The target is a T9SS type A sorting domain-containing protein from Bacteroidota.

Target sequence: MIVSVHIEKKTNRLIVHHTECSANTIYDIYNSSGQIKLFGFLSSEPKTSIDISQLPKNGYFIQIITKGNVFRKAFKLE

Starting nanobody, numbered sequentially along the chain: DVQLVESGGGLVQPGGSLRLSCAASESIFRFPMMAWYRQGPGEQRELVAVIIRSGSGEYADSVKGRFTISRDNAKNMVYLLMSNLRPEDTAVYYCNRVYKDPWGQGTQVTVSS

A model of the two together, with the target as the first chain:
């Protein structure tokens, strides 16, 4: 279960807090055109830290895909 | 509905290699992601590798450095090259559009001496 998603500006990382920590959970980050820019697996710990330092300043969505559910949240890099 | 047919499985000794193939009834370019999953005896299906439209892939920790996912958009195929196989890799392997029905029948991989 996804608890929160926020940007940690000091480190240029997107922080995902979650309770379910299975190897079956993936995320992707895509731009408004639907192009996937980053993707990977959620950590087995209840916190996943994603390096977003290489992403251009723009609007994005993170999508987290589990068995039977999809979580989606917009964020913006300014 | 998209039909998915997995093939290339078999019996192989530890340390061996296999290449799995996934034929799709529709263009796989239409899907943002394609993935390989596996299901061992008495276990839930687990995600092994994912590939995006551009050909970039990511892997579960248990298979990193040993498995390579690839795609051929012109042939409408997704592949999983498995190297240095271990007994714990024994499973039925499935390709999918990331947890979307329908699933194929899968292809059995058995790693045993």
């Amino acid at each position: 279960m996804i608890v929160s998603v926020h940007i940690e500006k000091k480190t240029n990382r997107l922080i995902v807090h979650h309770t379910e920590c299975s190897a079956n959970t993936i995320y992707d980050i895509y731009n408004s055109s639907g192009q996937i820019k980053l993707f990977g697996f959620l950590s087995s710990e209840p916190k996943t830290s994603i390096d977003i330092s290489q992403l251009p300043k723009n609007g994005y969505f993170i999508q987290i895909i589990t068995k039977g559910n999809v979580f989606r949240k917009a964020f913006k890099l300014e | 509905d998209v039909q998915l047919v997995e093939s290339g499985g078999g019996l192989v000794q530890p340390g061996g290699s296999l290449r799995l193939s996934c034929a799709a009834s529709e263009s796989i370019f239409r899907f943002p992601m394609m993935a390989w999953y596996r299901q061992g005896p008495g276990e839930q299906r687990e995600l092994v590798a994912v590939i995006i439209r551009s050909g970039s892939g990511e892997y579960a920790d248990s298979v990193k450095g040993r498995f390579t996912i690839s795609r051929d958009n012109a042939k409408n195929m997704v592949y999983l090259l498995m190297s240095n196989l271990r007994p714990e890799d024994t499973a039925v392997y499935y390709c999918n559009r990331v947890y979307k029905d329908p699933w194929g029948q899968g292809t059995q991989v058995t790693v045993s001496s």

All structures here are models, and each change's effect on binding is computed rather than measured.

## Design 1

We begin in the nanobody's CDR3 with Val98Tyr and Tyr99Asp, and predicted affinity decreases. Val98 rests against the target's Ile26 and Ile65, and Tyr99 against its Thr66 and Lys67. The variant cannot be placed reliably, so crowding at 98 and lost packing at 99 are only possibilities. The starting design remains the running best.

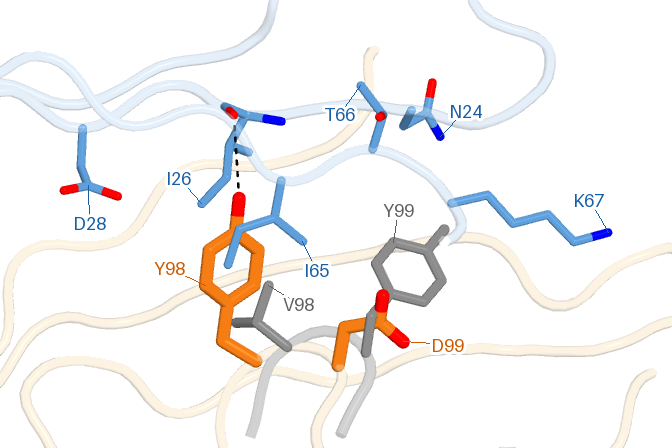
Val98Tyr and Tyr99Asp near the target's Ile26, Ile65, Thr66 and Lys67, with old side chains gray, new ones orange and target residues blue. In every panel, a dashed line is a polar contact in that particular model; the text counts only contacts that most of the models share.

## Design 2

With Val50Met and Ser56Met in CDR2, plus Tyr99Met, computed binding goes down sharply. Val50 sits against the target's Ile26 and Phe39, and Ser56 also meets Phe39. Methionine is hydrophobic but long, and may not fit where valine does, though no dependable model shows this.

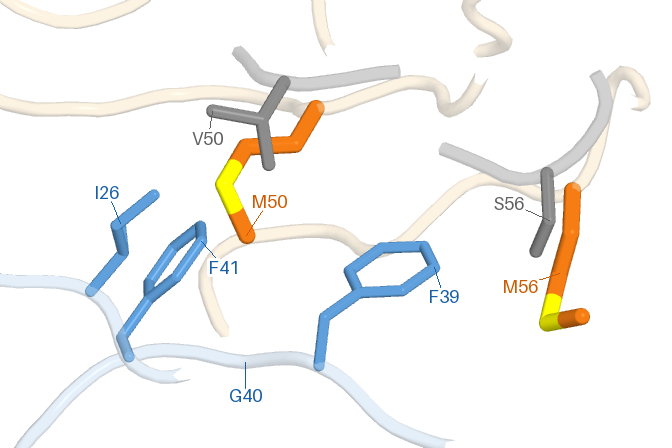
Val50Met and Ser56Met with the target's Ile26, Phe39 and Phe41.

## Design 3

Glu58Ile and Tyr59Glu, both in CDR2, are predicted to improve binding. Glu58 lies on the target's Phe39 and Gly40; isoleucine keeps these contacts and reaches Phe41. Position 59 only grazes Phe41 either way. A hydrocarbon plausibly suits these rings better than a carboxylate, even though the nanobody's Met33 leaves Phe39 and its Ala60 leaves Phe41. This becomes the running best.

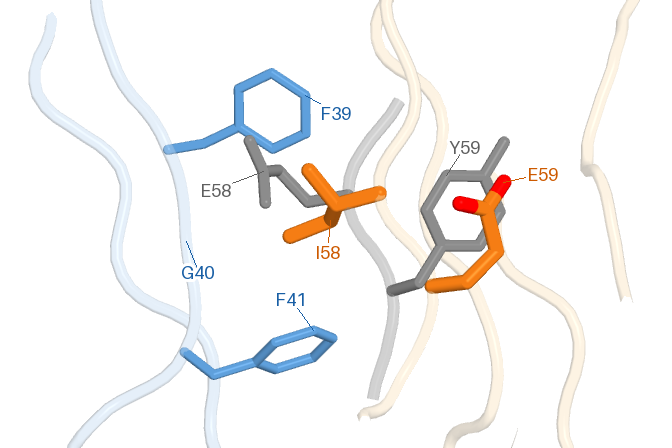
Glu58Ile and Tyr59Glu with the target's Phe39, Gly40 and Phe41.

## Design 4

Next come Gly57Arg and Ile58Val, a pair predicted to bind worse. Valine meets the same target residues as isoleucine, and position 57 still only brushes Phe39. Elsewhere, the nanobody's Glu46 gains a hydrogen bond to the target's Asn24, but Met33 and Val98 lose the target's Ile26, which may matter more.

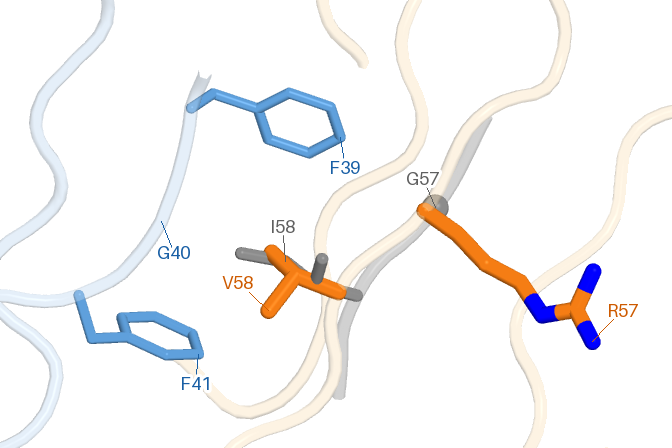
Ile58Val and Gly57Arg with the target's Phe39, Gly40 and Phe41.

## Design 5

Val50Asp, Ser56Thr and Tyr99Val are predicted to be very damaging. There is no trustworthy model of this complex, but Val50 lies against the target's Ile26, where an aspartate would probably bury a charge without a partner.

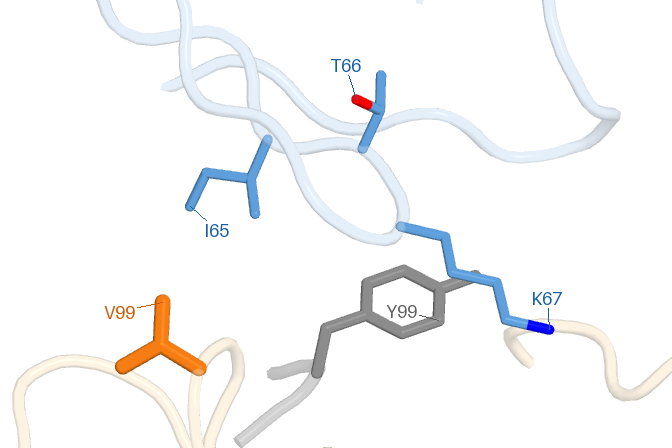
Tyr99Val, laid onto the earlier design's pose, with the target's Ile65, Thr66 and Lys67.

## Design 6

Combining Gly57Asp, Val98Phe and Tyr99Glu, we see predicted affinity decrease steeply. As in design 1, an aromatic ring replaces the valine on the target's Ile26 and Ile65, an acid replaces Tyr99, and the placement becomes uncertain. We cannot separate these effects.

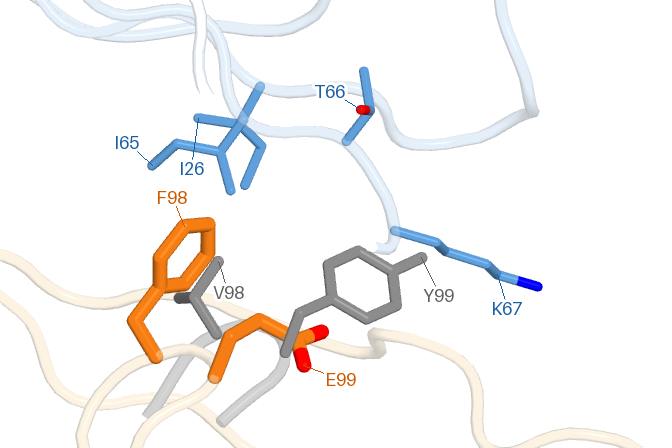
Val98Phe and Tyr99Glu with the target's Ile26, Ile65, Thr66 and Lys67.

## Design 7

Ser56Ala, Ile58Val and Tyr99Leu are predicted to impair binding severely. Alanine still meets the target's Phe39, and leucine its Thr66 and Lys67. Valine holds Phe39 and Phe41 but loses Gly40. Such modest differences do not explain so large a drop.

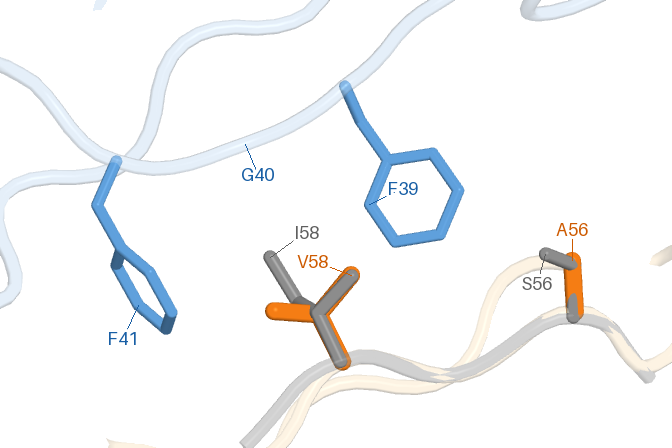
Ile58Val and Ser56Ala with the target's Phe39, Gly40 and Phe41.

## Design 8

With Pro32Met in CDR1 and Tyr99Gly, the nanobody is predicted to bind much worse. Methionine makes fuller contact with the target's Ile36 than proline does. Glycine, however, has no side chain to lay on the target's Thr66 and Lys67, and neighbouring Val98 slips off the target's Ile26. The lost packing is a plausible cause.

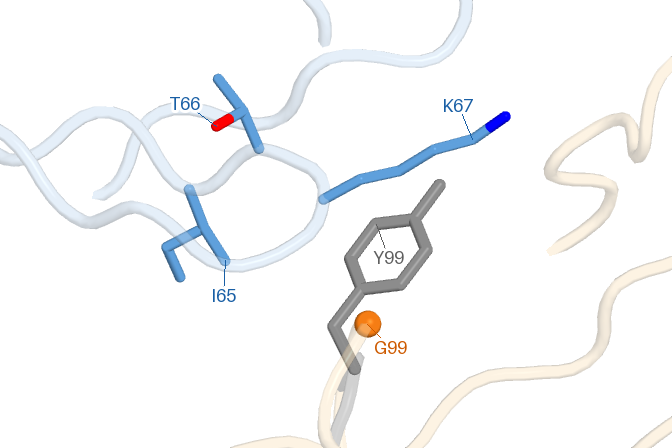
Tyr99Gly with the target's Ile65, Thr66 and Lys67.

## Design 9

For Met33Leu in CDR1, Ser56Arg and Tyr99Leu, predicted affinity increases. Leu33 keeps the target's Ile26 and Ile36 but no longer touches its Asp28. Arginine, like serine, lies on the target's Phe39, with a longer chain to offer the ring. Leu99 trades the target's Lys67 for Ile65, a hydrophobic partner, and keeps Thr66.

Tyr99Leu also appears in design 7, so its companions evidently matter. All three changes enter the running best.

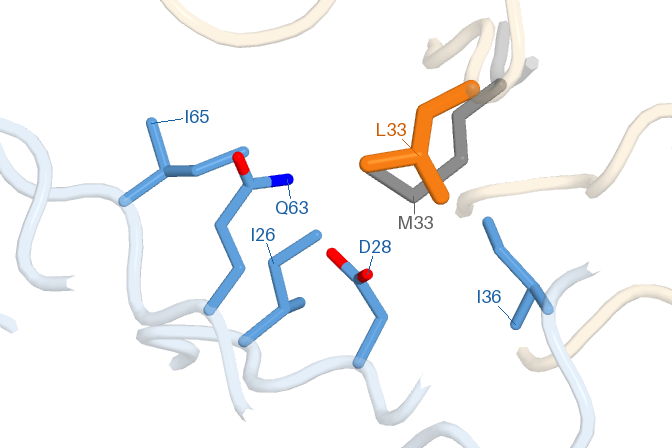
Met33Leu with the target's Ile26, Asp28, Ile36 and Ile65.

## Design 10

Pro32Trp, Arg56Val and Glu59Ile send computed binding far down, with no reliable placement. Proline only skims the target's Ile36, and tryptophan may be too bulky there or unsettle the loop. Valine also gives up arginine's reach over the target's Phe39.

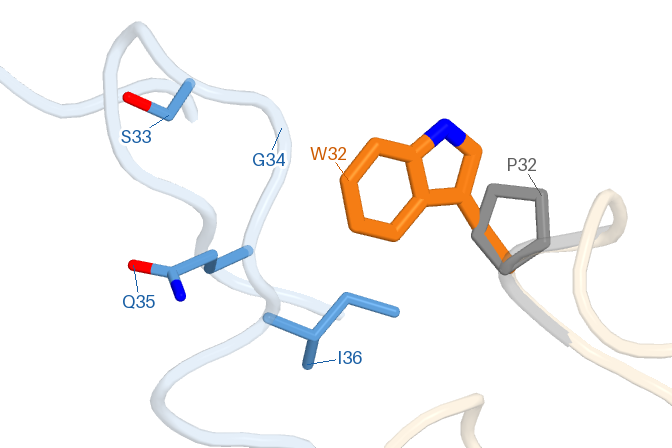
Pro32Trp, laid onto the earlier design's pose, with the target's Gly34, Gln35 and Ile36.

## Design 11

Ile58Asn and Leu99Asn are predicted to be highly damaging. Asn58 gains a hydrogen bond to the backbone of the target's Phe39 but leaves Gly40. Asn99 barely reaches the target's Ile65 and Thr66, on which leucine rests, and the nanobody's Leu33 loses Ile26. The new bond apparently cannot repay the lost hydrophobic contact.

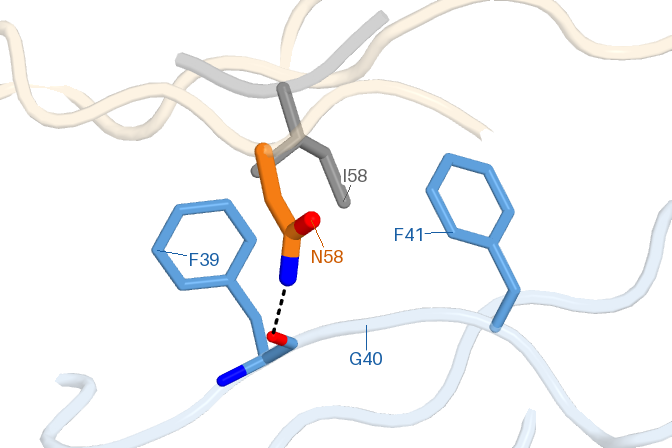
Ile58Asn with the target's Phe39, Gly40 and Phe41.

## Design 12

With Leu33Val, Gly57Arg and Leu99Val, predicted affinity decreases greatly. The shorter valines may fall short of the leucines' partners on the target, Ile26 and Ile36 for position 33, and Ile65 and Thr66 for 99. The model is too uncertain to check.

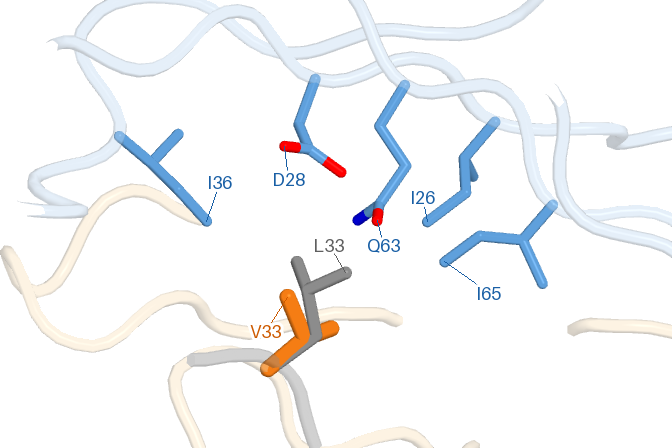
Leu33Val, laid onto the earlier design's pose, with the target's Ile26, Asp28 and Ile36.

## Design 13

Ile52Met and Ile58Gly, both in CDR2, are predicted to bind far worse. Ile52 bridges the target's Ile36 and Phe39, while Ile58 covers Phe39 through Phe41. No convincing complex emerges, but glycine would presumably leave those rings uncovered.

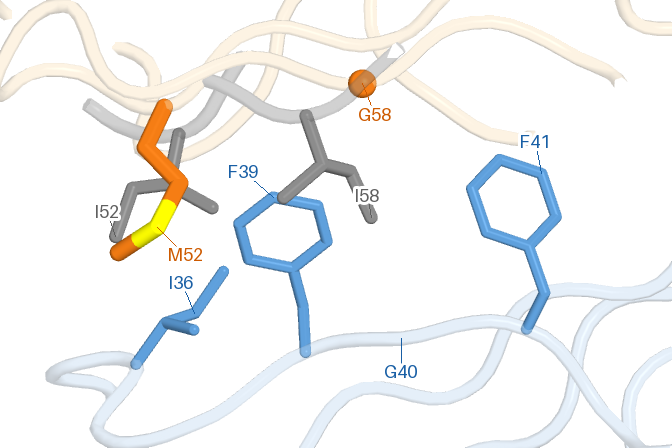
Ile58Gly and Ile52Met with the target's Ile36, Phe39, Gly40 and Phe41.

## Design 14

Under Pro32Arg, Ile58Ser and Leu99Asn, computed binding goes down markedly. Arg32 forms a salt bridge with the target's Asp28 and lies against Tyr30 and Ile36. Yet Ser58 retains only the target's Phe39, Asn99 makes just glancing contact, and Leu33 loses the target's Ile26. Again, a polar gain seems not to cover the packing losses.

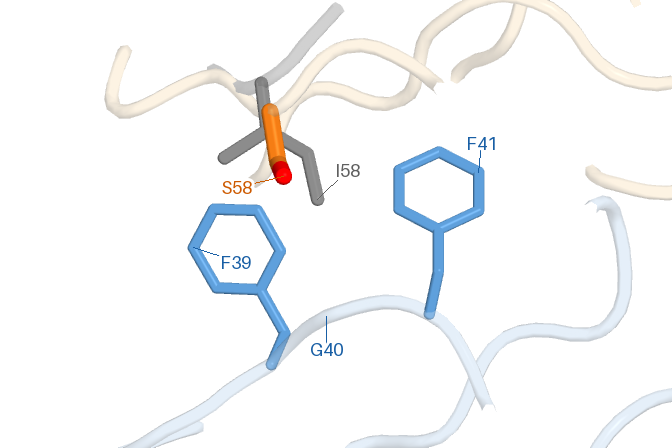
Ile58Ser with the target's Phe39, Gly40 and Phe41.

## Design 15

Pro32Leu and Arg56Tyr are predicted to impair binding greatly. Leucine beside the target's Ile36 and tyrosine beside its Phe39 sound like reasonable pairings, yet the variant has no dependable placement. Losing proline's rigidity or arginine's charge could each contribute.

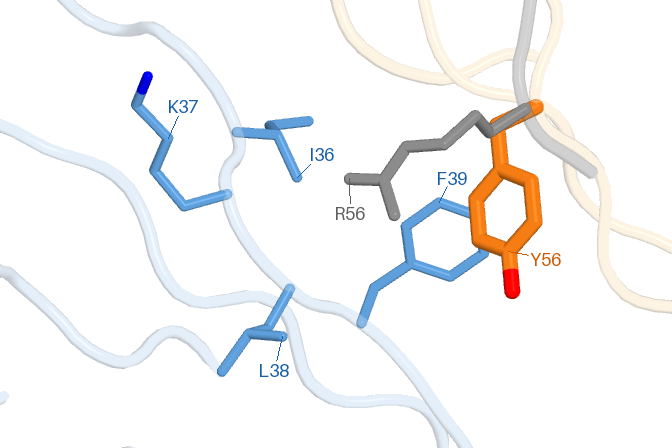
Arg56Tyr with the target's Ile36, Lys37, Leu38 and Phe39.

## Design 16

Gly57Ala, Ile58Lys and Glu59Tyr are predicted to be advantageous. Lys58 loses the target's Gly40 but stays on Phe39 and Phe41, perhaps because its long hydrocarbon stem and positive tip both suit aromatic rings. Positions 57 and 59 remain marginal contacts. The nanobody's Val50 gains the target's Phe41, while Leu33 loses Ile26, so that loss alone need not be decisive. We carry all three changes forward in the running best.

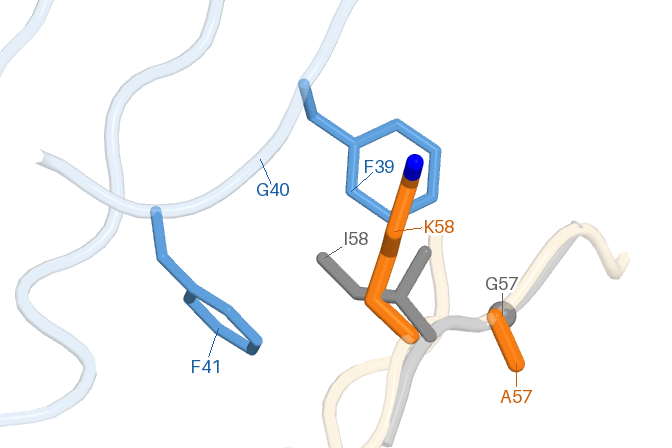
Ile58Lys and Gly57Ala with the target's Phe39, Gly40 and Phe41.

## Design 17

With Leu33Ile, Tyr59Gln and Val98Glu, predicted affinity decreases sharply. Ile33 adds the target's Ile26 and Asp28 to its Ile36 contact, and position 59 stays peripheral. Glu98, however, leaves Ile26 and brings its negative charge near Asp28, a likely repulsion. The nanobody's Arg56 also loses a hydrogen bond to the backbone of the target's Lys37, while Lys58 gains one to that of Phe39.

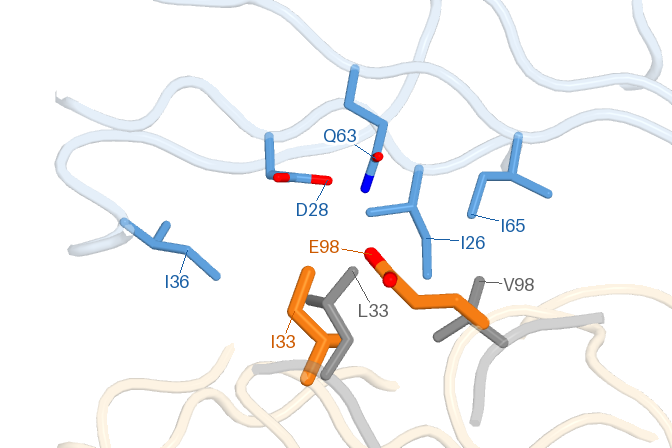
Leu33Ile and Val98Glu with the target's Ile26, Asp28, Ile36 and Ile65.

## Design 18

Tyr59Gln and Val98Thr are predicted to bind much worse. Threonine resembles valine with a hydroxyl replacing a methyl, and it keeps the target's Ile65 but loses Ile26, suggesting that this spot prefers hydrocarbon. Lys58 again bonds to the backbone of the target's Phe39. Gln59 only skims the target's Phe41, like tyrosine, but it appears in design 17 too and may share the blame.

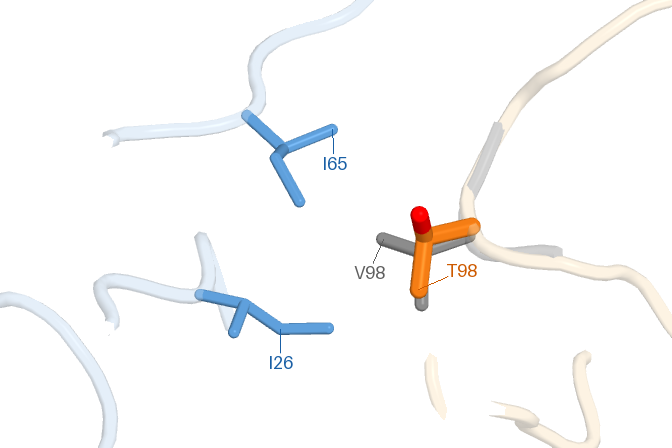
Val98Thr with the target's Ile26 and Ile65.

## What the predictions favor

The best overall is design 16, predicted to bind far better than the start, with a confidently modelled interface. It carries Met33Leu, Ser56Arg, Gly57Ala, Glu58Lys and Tyr99Leu, with position 59 back to tyrosine.

Final sequence: DVQLVESGGGLVQPGGSLRLSCAASESIFRFPLMAWYRQGPGEQRELVAVIIRSGRAKYADSVKGRFTISRDNAKNMVYLLMSNLRPEDTAVYYCNRVLKDPWGQGTQVTVSS

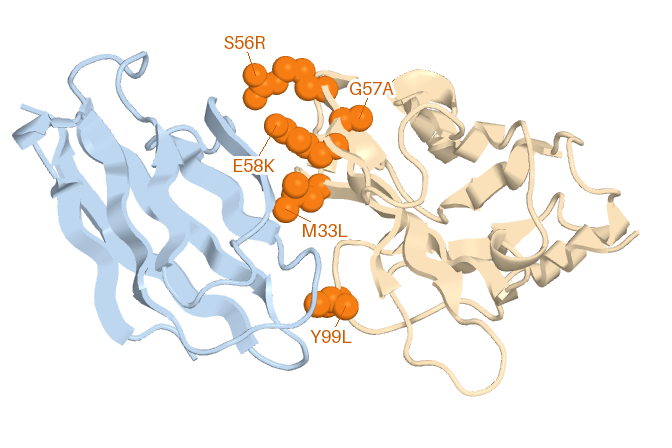
The final complex, target pale blue and nanobody pale orange, with side chains that differ from the start as orange spheres.

No change is tested alone, so these preferences are inferences. The predictions favor covering the target's hydrophobic surface of Ile26, Ile36, Phe39, Phe41 and Ile65. On the nanobody, framework Leu47 and CDR2 Val50 cover the target's Ile26 and Phe41, Ile52 spans Ile36 and Phe39, and Pro32 and Leu33 rest on Ile36.

Over the target's phenylalanines, the predictions favor longer side chains: lysine or isoleucine at nanobody position 58, and arginine at 56, which also bonds to the backbone of the target's Lys37. In CDR3, they favor compact, nonpolar Val98 against the target's Ile26 and Ile65, and, with suitable companions, Leu99 against Ile65 and Thr66.

They argue against replacing the nanobody's Pro32 or Val50, shortening 58, putting aromatic or polar residues at 98, and putting tiny or strongly polar ones at 99. Above all, they disfavor acids against the hydrophobic surface or near the target's Asp28, and giving up packing for an isolated hydrogen bond or salt bridge.